Mutating a minibinder against a fish C-type lectin domain

The target was a C-type lectin domain-containing protein from Perciformes.

Target sequence: MQEFGRAAKSEGSGLIEKKCLSLKGNLASVHSIEEYEFIQKLITQQSHGNPMTWIGGTDCQKNNIWFWSDGRPFFFTFWCAGEPNNAGGNQGCLRMNYGEHHCWDDFQCSHKLPSVCARNL

Starting minibinder: VNLDFKKAKTSREARAALREAAEIFEEILARLPRRDSPDYLLFAGSLSQIEEVLEETSEDDEEADEEFREERLAFFQGQFERAVRALEAAQ

Predicted starting complex, target first:
């Protein structure tokens, strides 16, 4: 069972990961469509929209090999059509709520977005 | 369609179940009207994961590959059951 928390302040993914760790958690990982929909509802309730948001997927350690920063297995995916595409050659972080269908894409980790942290209970 | 990944005890058995599931996912994806819809993205993701596992494993392993951990097989079971329900609803 996981507890999720949203941070509205926009920051780069690396700084947010450090912040999630200080709260004894990680950037959120997603393992089913039901879990993804729960996170989306949390975001909508707190932001009154569907802003693009950092979660814990990354391929920065080895290009095109994705993992969750919390170490859980990266089985479930919800990439938007054509993603991940590594546009510009430096997109190693995963943002959710991209595009019309609020799916995933890869993006520049230094870009500032709000985030969702998760902690195991 | 009646697949039970939990009964797979060897890499050969797990791979056979995954190949059969992949065929079903391909059938569903071919029948979906849009390639950018949420359902399409969900099932395309599942198929891609199956294809990756099949590429990375071998039937000749005497021990179950780590890709066939009970947790991963349960994940595929759940995705497959969802896909079957979606196929039935589209008829």

All structures and mutation effects described here came from computation, and none was measured in an experiment.

The first variant introduced E67R, a charge reversal in the binder's third helix. The starting design, which served as the reference, had no reliable placement on the target, so Glu67 had no known partner. The mutation was predicted to diminish binding. The complex stayed uncertain with Arg67, leaving no contacts to explain the drop.

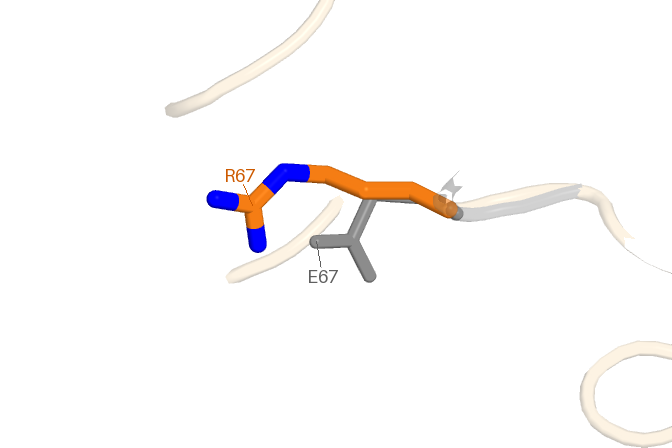
The site of E67R, with no target residue near enough to draw; close-ups show the old side chain in gray, the new one in orange and target residues in blue. Dashes in these pictures mark polar contacts in a single prediction; the discussion ignores those that don't recur across predictions.

L42P replaced a leucine in the second helix, likewise without an assignable contact. Computed binding went down, and the binder still had no definite position. Proline lacks the backbone hydrogen that helices use for hydrogen bonding, so it may have strained this one.

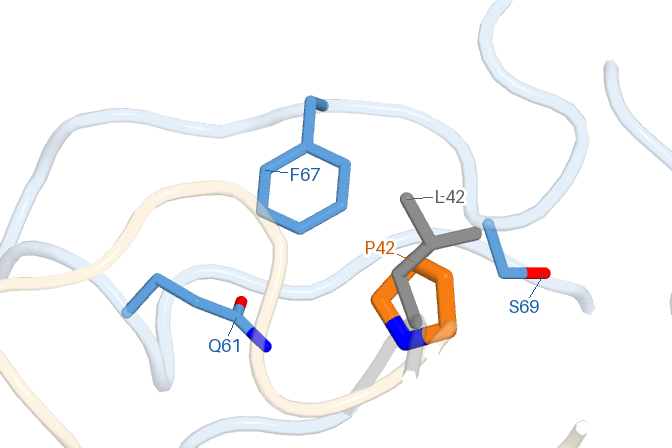
L42P near target Gln61, Phe67 and Ser69, with the old binder overlaid on the new pose.

The next variant combined L41F in the second helix with R69L and F75Y in the third, at positions whose partners were unknown. It was a poorer predicted binder than the reference. With no trustworthy complex, the loss could not be traced to any one of the three.

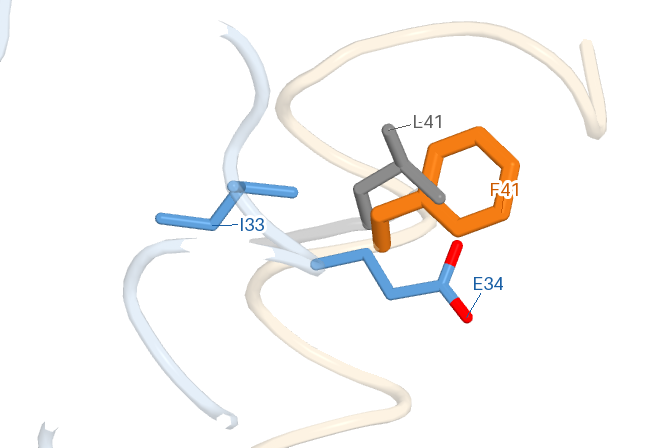
L41F beside target Ile33 and Glu34, with the old binder superimposed on the new pose.

L41A cut the binder's Leu41, which had no established contact, back to a methyl group. The predicted effect was negative. Alanine offers less hydrophobic surface than leucine, but the docking remained too uncertain to confirm that as the cause.

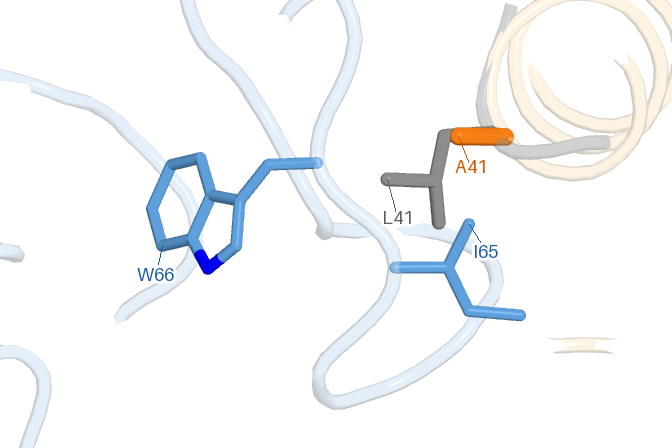
L41A with target Ile65 and Trp66, the old binder laid over the new pose.

R72Q, F75W and R82L together removed two positive charges from the third helix and enlarged an aromatic ring. None of the original residues could be paired with the target. Computed binding fell, and no convincing interface appeared to explain why.

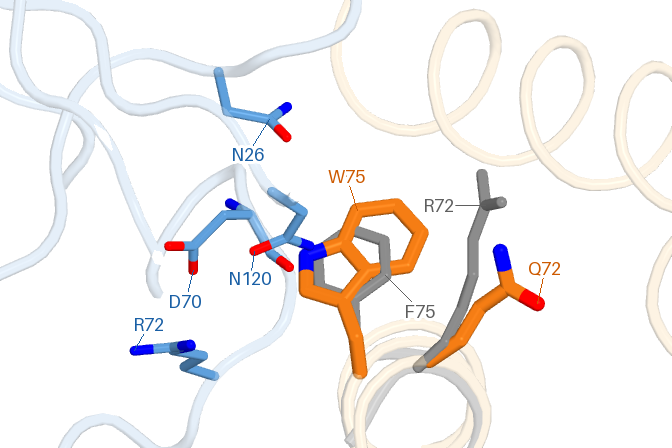
F75W and R72Q near target Asn26, Asp70, Arg72 and Asn120, with the old binder overlaid on the new pose.

Another variant carried D36F in the loop before the second helix, Q49M within that helix and R72K in the third, again with no known contacts to begin with. The set was predicted to diminish binding. It traded two polar side chains for hydrophobic ones without settling the binder anywhere.

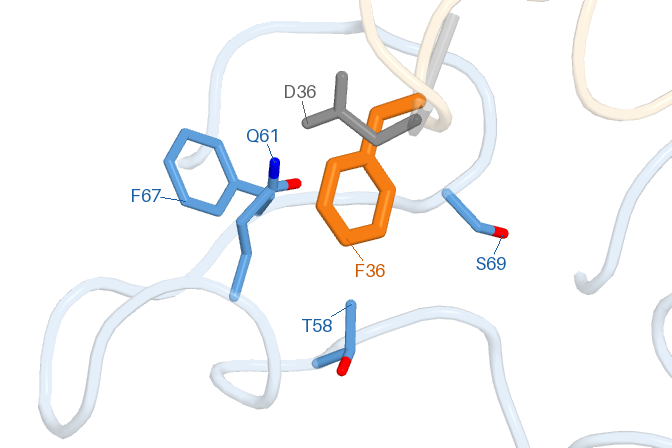
D36F with target Thr58, Gln61, Phe67 and Ser69, the old binder superimposed on the new pose.

L42Y and R69Q altered one residue each in the second and third helices, neither with a defined partner. The result was a poorer predicted binder whose placement was still unresolved. The starting design remained the reference.

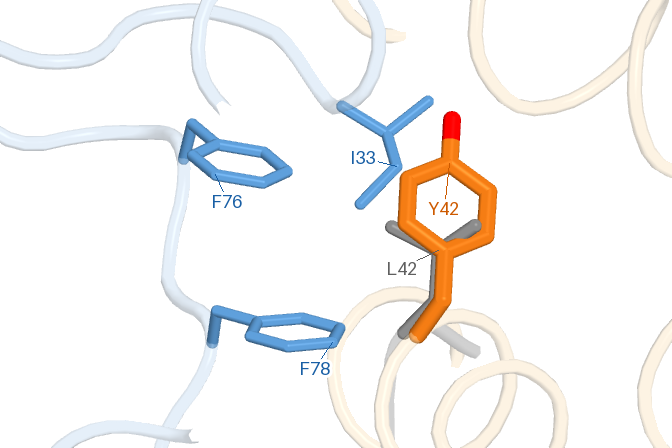
L42Y alongside target Ile33, Phe76 and Phe78.

S48R put a long, charged side chain in the second helix, where Ser48 had no identifiable contact. Computed binding went up, and this variant became the reference. The binder now had a credible position, with Arg48 just grazing target Trp79. Arginine's reach may have helped it settle, though so light a contact hardly explained the whole effect.

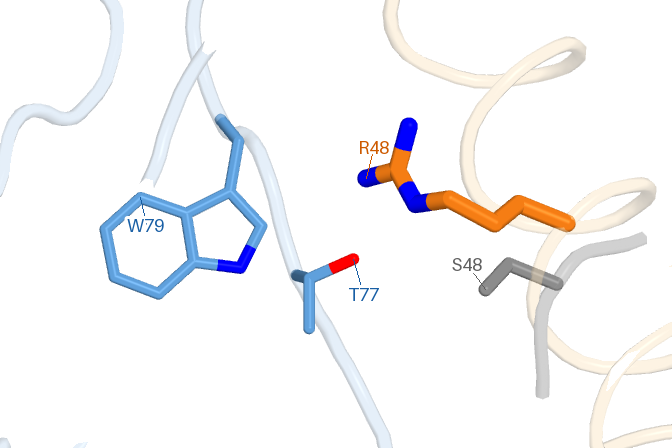
S48R with target Thr77 and Trp79.

P38R and R72A came next. The binder's Pro38, early in the second helix, only brushed target Phe78 and His101, while its Arg72 lay against target Phe75. The pair was predicted to boost binding greatly, and both mutations were carried forward. Arg38 packed against target Ile33 and Phe78 and formed a salt bridge with Glu37. Arginine plausibly suited this spot because its hydrocarbon stem could cover nonpolar residues while its tip reached an acid. Ala72 kept the contact with target Phe75.

The surroundings shifted too. Binder Gln49 moved its hydrogen bond from the backbone of target Phe75 to that of Phe74, and began packing on Phe75 and Thr77. Binder Glu71 left target Phe75, and the backbone of binder Asp36 lost a hydrogen bond to His101. The salt bridge was an appealing explanation for the gain, but neither mutation was tested alone.

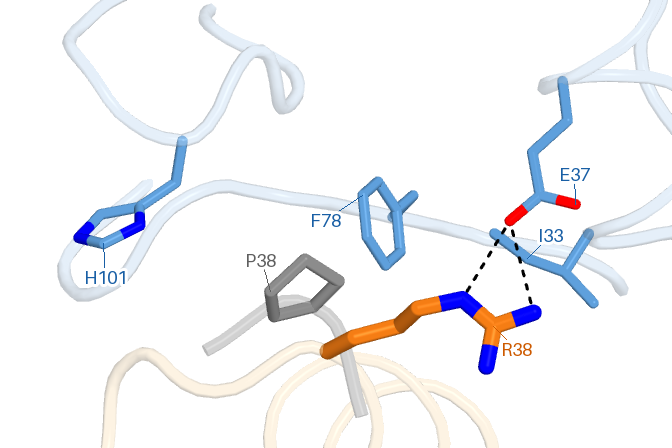
P38R among target Ile33, Glu37, Phe78 and His101.

F76M changed the binder's Phe76, a third-helix residue that rested on target Phe75. The predicted effect was strongly negative. With methionine there, the binder no longer docked reliably at all. This single mutation suggested that the broad, rigid ring was an anchor that a flexible hydrophobic chain could not replace.

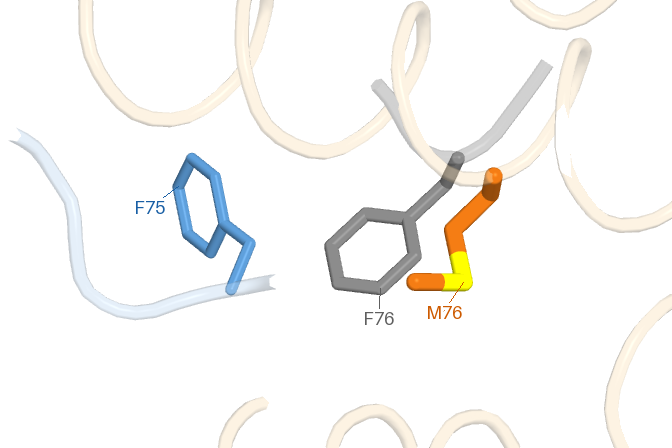
F76M next to target Phe75.

R35K, F68L and F76I were then tried together. In the reference, the binder's loop residue Arg35 made glancing contact with target Ala81, and its Phe68 and Phe76 both packed against target Phe75. Computed binding dropped sharply. Lys35 and Leu68 kept their partners, but Ile76 held no consistent contact. Binder Gln49 lost its hydrogen bond to target Phe74 and its packing on Thr77, while binder Glu71 returned to target Phe75. Given the methionine result, losing the ring at position 76 was the likeliest cause, though the other mutations may have contributed.

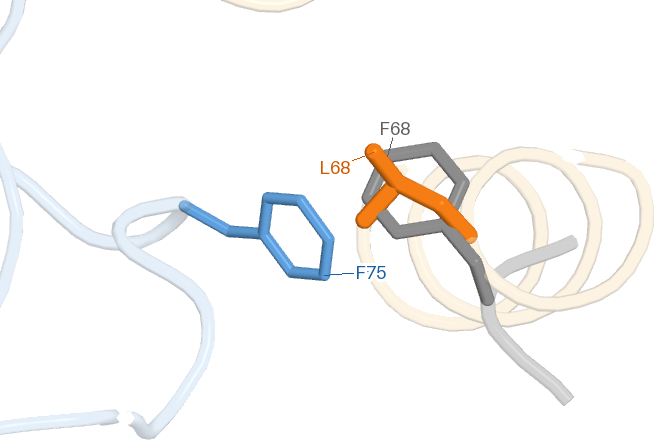
F68L next to target Phe75.

The following variant comprised L41V, A72L and F75L. The binder's Leu41 sat against target Phe78, Cys80 and Cys103, its Ala72 against target Phe75, and its Phe75 against target Phe75 and Phe76. This was a much poorer predicted binder. The leucines at 72 and 75 kept the same partners, but Val41 touched Phe78 and His101 and missed both cysteines.

Binder Asp36 gave up its side-chain hydrogen bond and packing with His101 for a backbone hydrogen bond. Binder Arg38 left Ile33 and gained a hydrogen bond to target Gln40, and binder Gln49 gained one to the backbone of target Phe75. Valine may have been too short for the cysteine patch, although added bulk at 72 or the missing ring at 75 could also have shifted the fit.

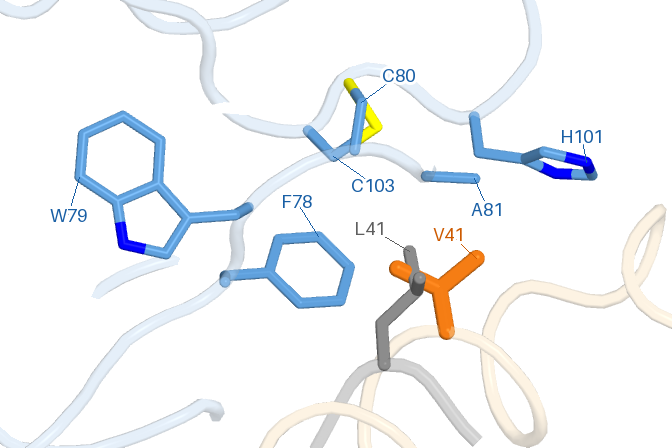
L41V amid target Phe78, Trp79, Cys80, Ala81, His101 and Cys103.

F43P altered a second-helix residue, Phe43, that had no lasting contact with the target. It was predicted to diminish binding. Pro43 made no stable contact either, but binder Asp36 switched from its side chain to its backbone in hydrogen bonding to target His101. The effect was presumably indirect, perhaps a small change in the shape of the helix.

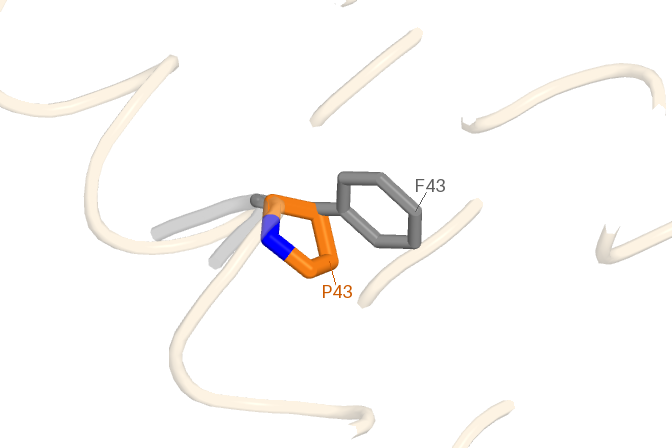
The site of F43P, with no target residue close enough to show.

R38K, L42F and F68Y each kept the general character of a side chain. Binder Arg38 and Leu42 both packed on target Ile33 and Phe78, with Arg38 also bridging to Glu37, and binder Phe68 lay on target Phe75. Computed binding went down steeply. Lys38 preserved the packing and salt bridge, and Tyr68 kept its partner. Phe42, however, left Ile33 and Phe78 for target Phe76, and the binder's own Phe76 came away from target Phe75. The bulkier residue at 42 may have displaced that anchor, though the combination prevented firm attribution.

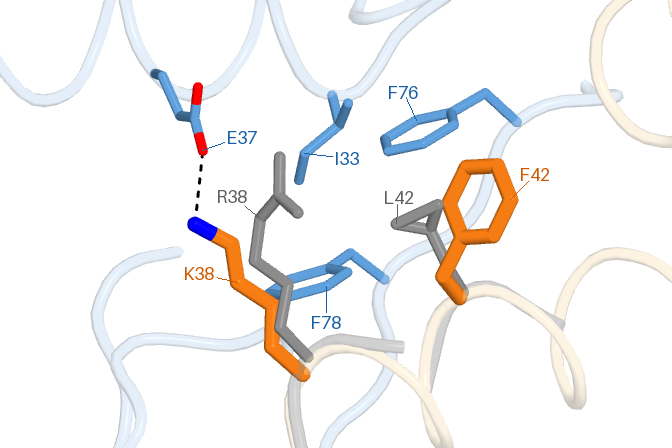
R38K and L42F with target Ile33, Glu37, Phe76 and Phe78.

F43P reappeared alongside E52V and E56L, all in the second helix. Binder Phe43 had no steady partner, while Glu52 and Glu56 only skimmed target Asn64 and Ile65, respectively. The predicted effect was positive, making this the new reference. Leu56 packed against Ile65, Val52 touched it lightly, and binder Gln49 added packing on target Phe74. Pro43 again stayed out of the interface. Since proline alone had been unfavorable, the gain probably came from replacing one or both glutamates with nonpolar side chains better matched to an isoleucine.

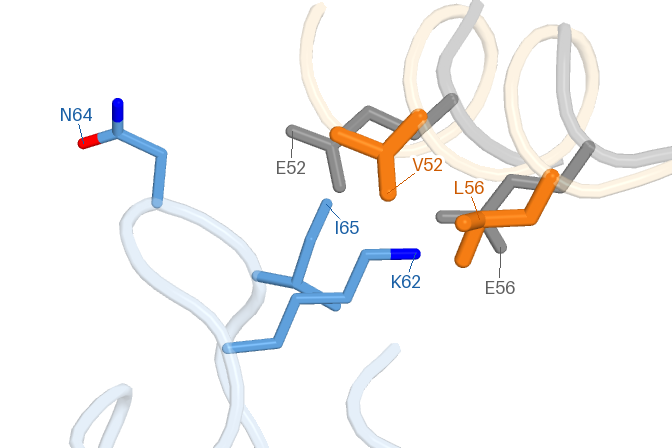
E56L and E52V near target Lys62, Asn64 and Ile65.

E59D, F68R and Q79E were added to that reference. The binder's loop residue Glu59 had no persistent contact, its Phe68 packed on target Phe75, and its Gln79 just reached target Phe76. The variant was a better predicted binder and was kept. Arg68 lay against both Pro73 and Phe75 of the target, Asp59 and Glu79 made no steady contacts, and binder Gln49 lost its packing on target Phe74. Arginine's length and flat, charged end may have suited the proline and aromatic ring, though its contribution was not isolated.

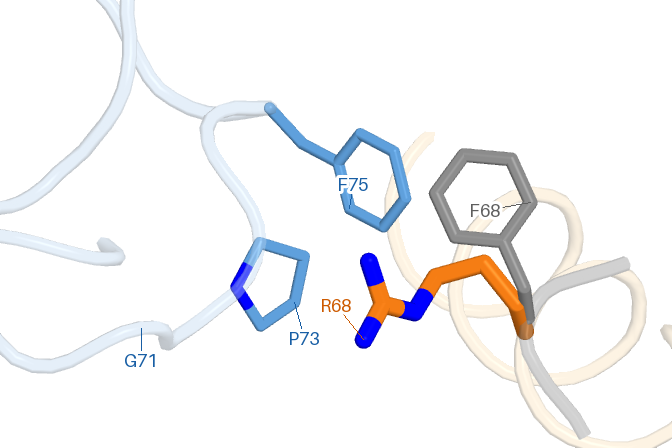
F68R with target Gly71, Pro73 and Phe75.

That variant was the best overall, a far better predicted binder than the start, with a confidently modelled interface. It carried P38R, F43P, S48R, E52V, E56L, E59D, F68R, R72A and Q79E.

Final minibinder: VNLDFKKAKTSREARAALREAAEIFEEILARLPRRDSRDYLLPAGSLRQIEVVLELTSDDDEEADEERREEALAFFQGEFERAVRALEAAQ

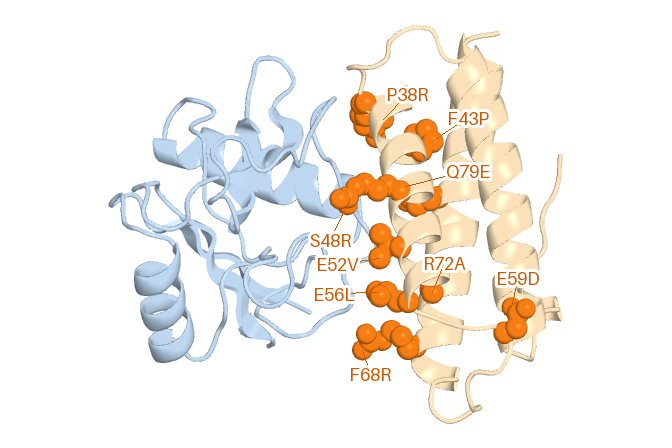
The whole final complex, with the target in pale blue, the binder in pale orange and side chains that differ from the start as orange spheres.

For this target, the predictions favored covering a largely hydrophobic loop surface. Target Phe75 was the hub, surrounded by binder Val53, Arg68, Ala72, Phe75 and Phe76, with the clearest case for an aromatic ring at binder position 76. Leucines suited binder position 41, against Phe78, Cys80 and Cys103; position 42, against target Ile33, Phe76 and Phe78; and position 56, against Ile65.

Around that core, the best model used long or polar side chains. Binder Arg38 and Arg82 formed salt bridges with target Glu37 and Glu34, and binder Arg48 packed on Pro84. Binder Asp36 hydrogen bonded to His101, and binder Gln49 to the backbone of Phe74.

The predictions argued against giving up the ring at binder position 76 or adding a helix proline on its own. Less firmly, because the evidence came from combined mutations or uncertain complexes, they also disfavored resizing the leucines at 41 and 42 and leaving acidic side chains facing target Ile65.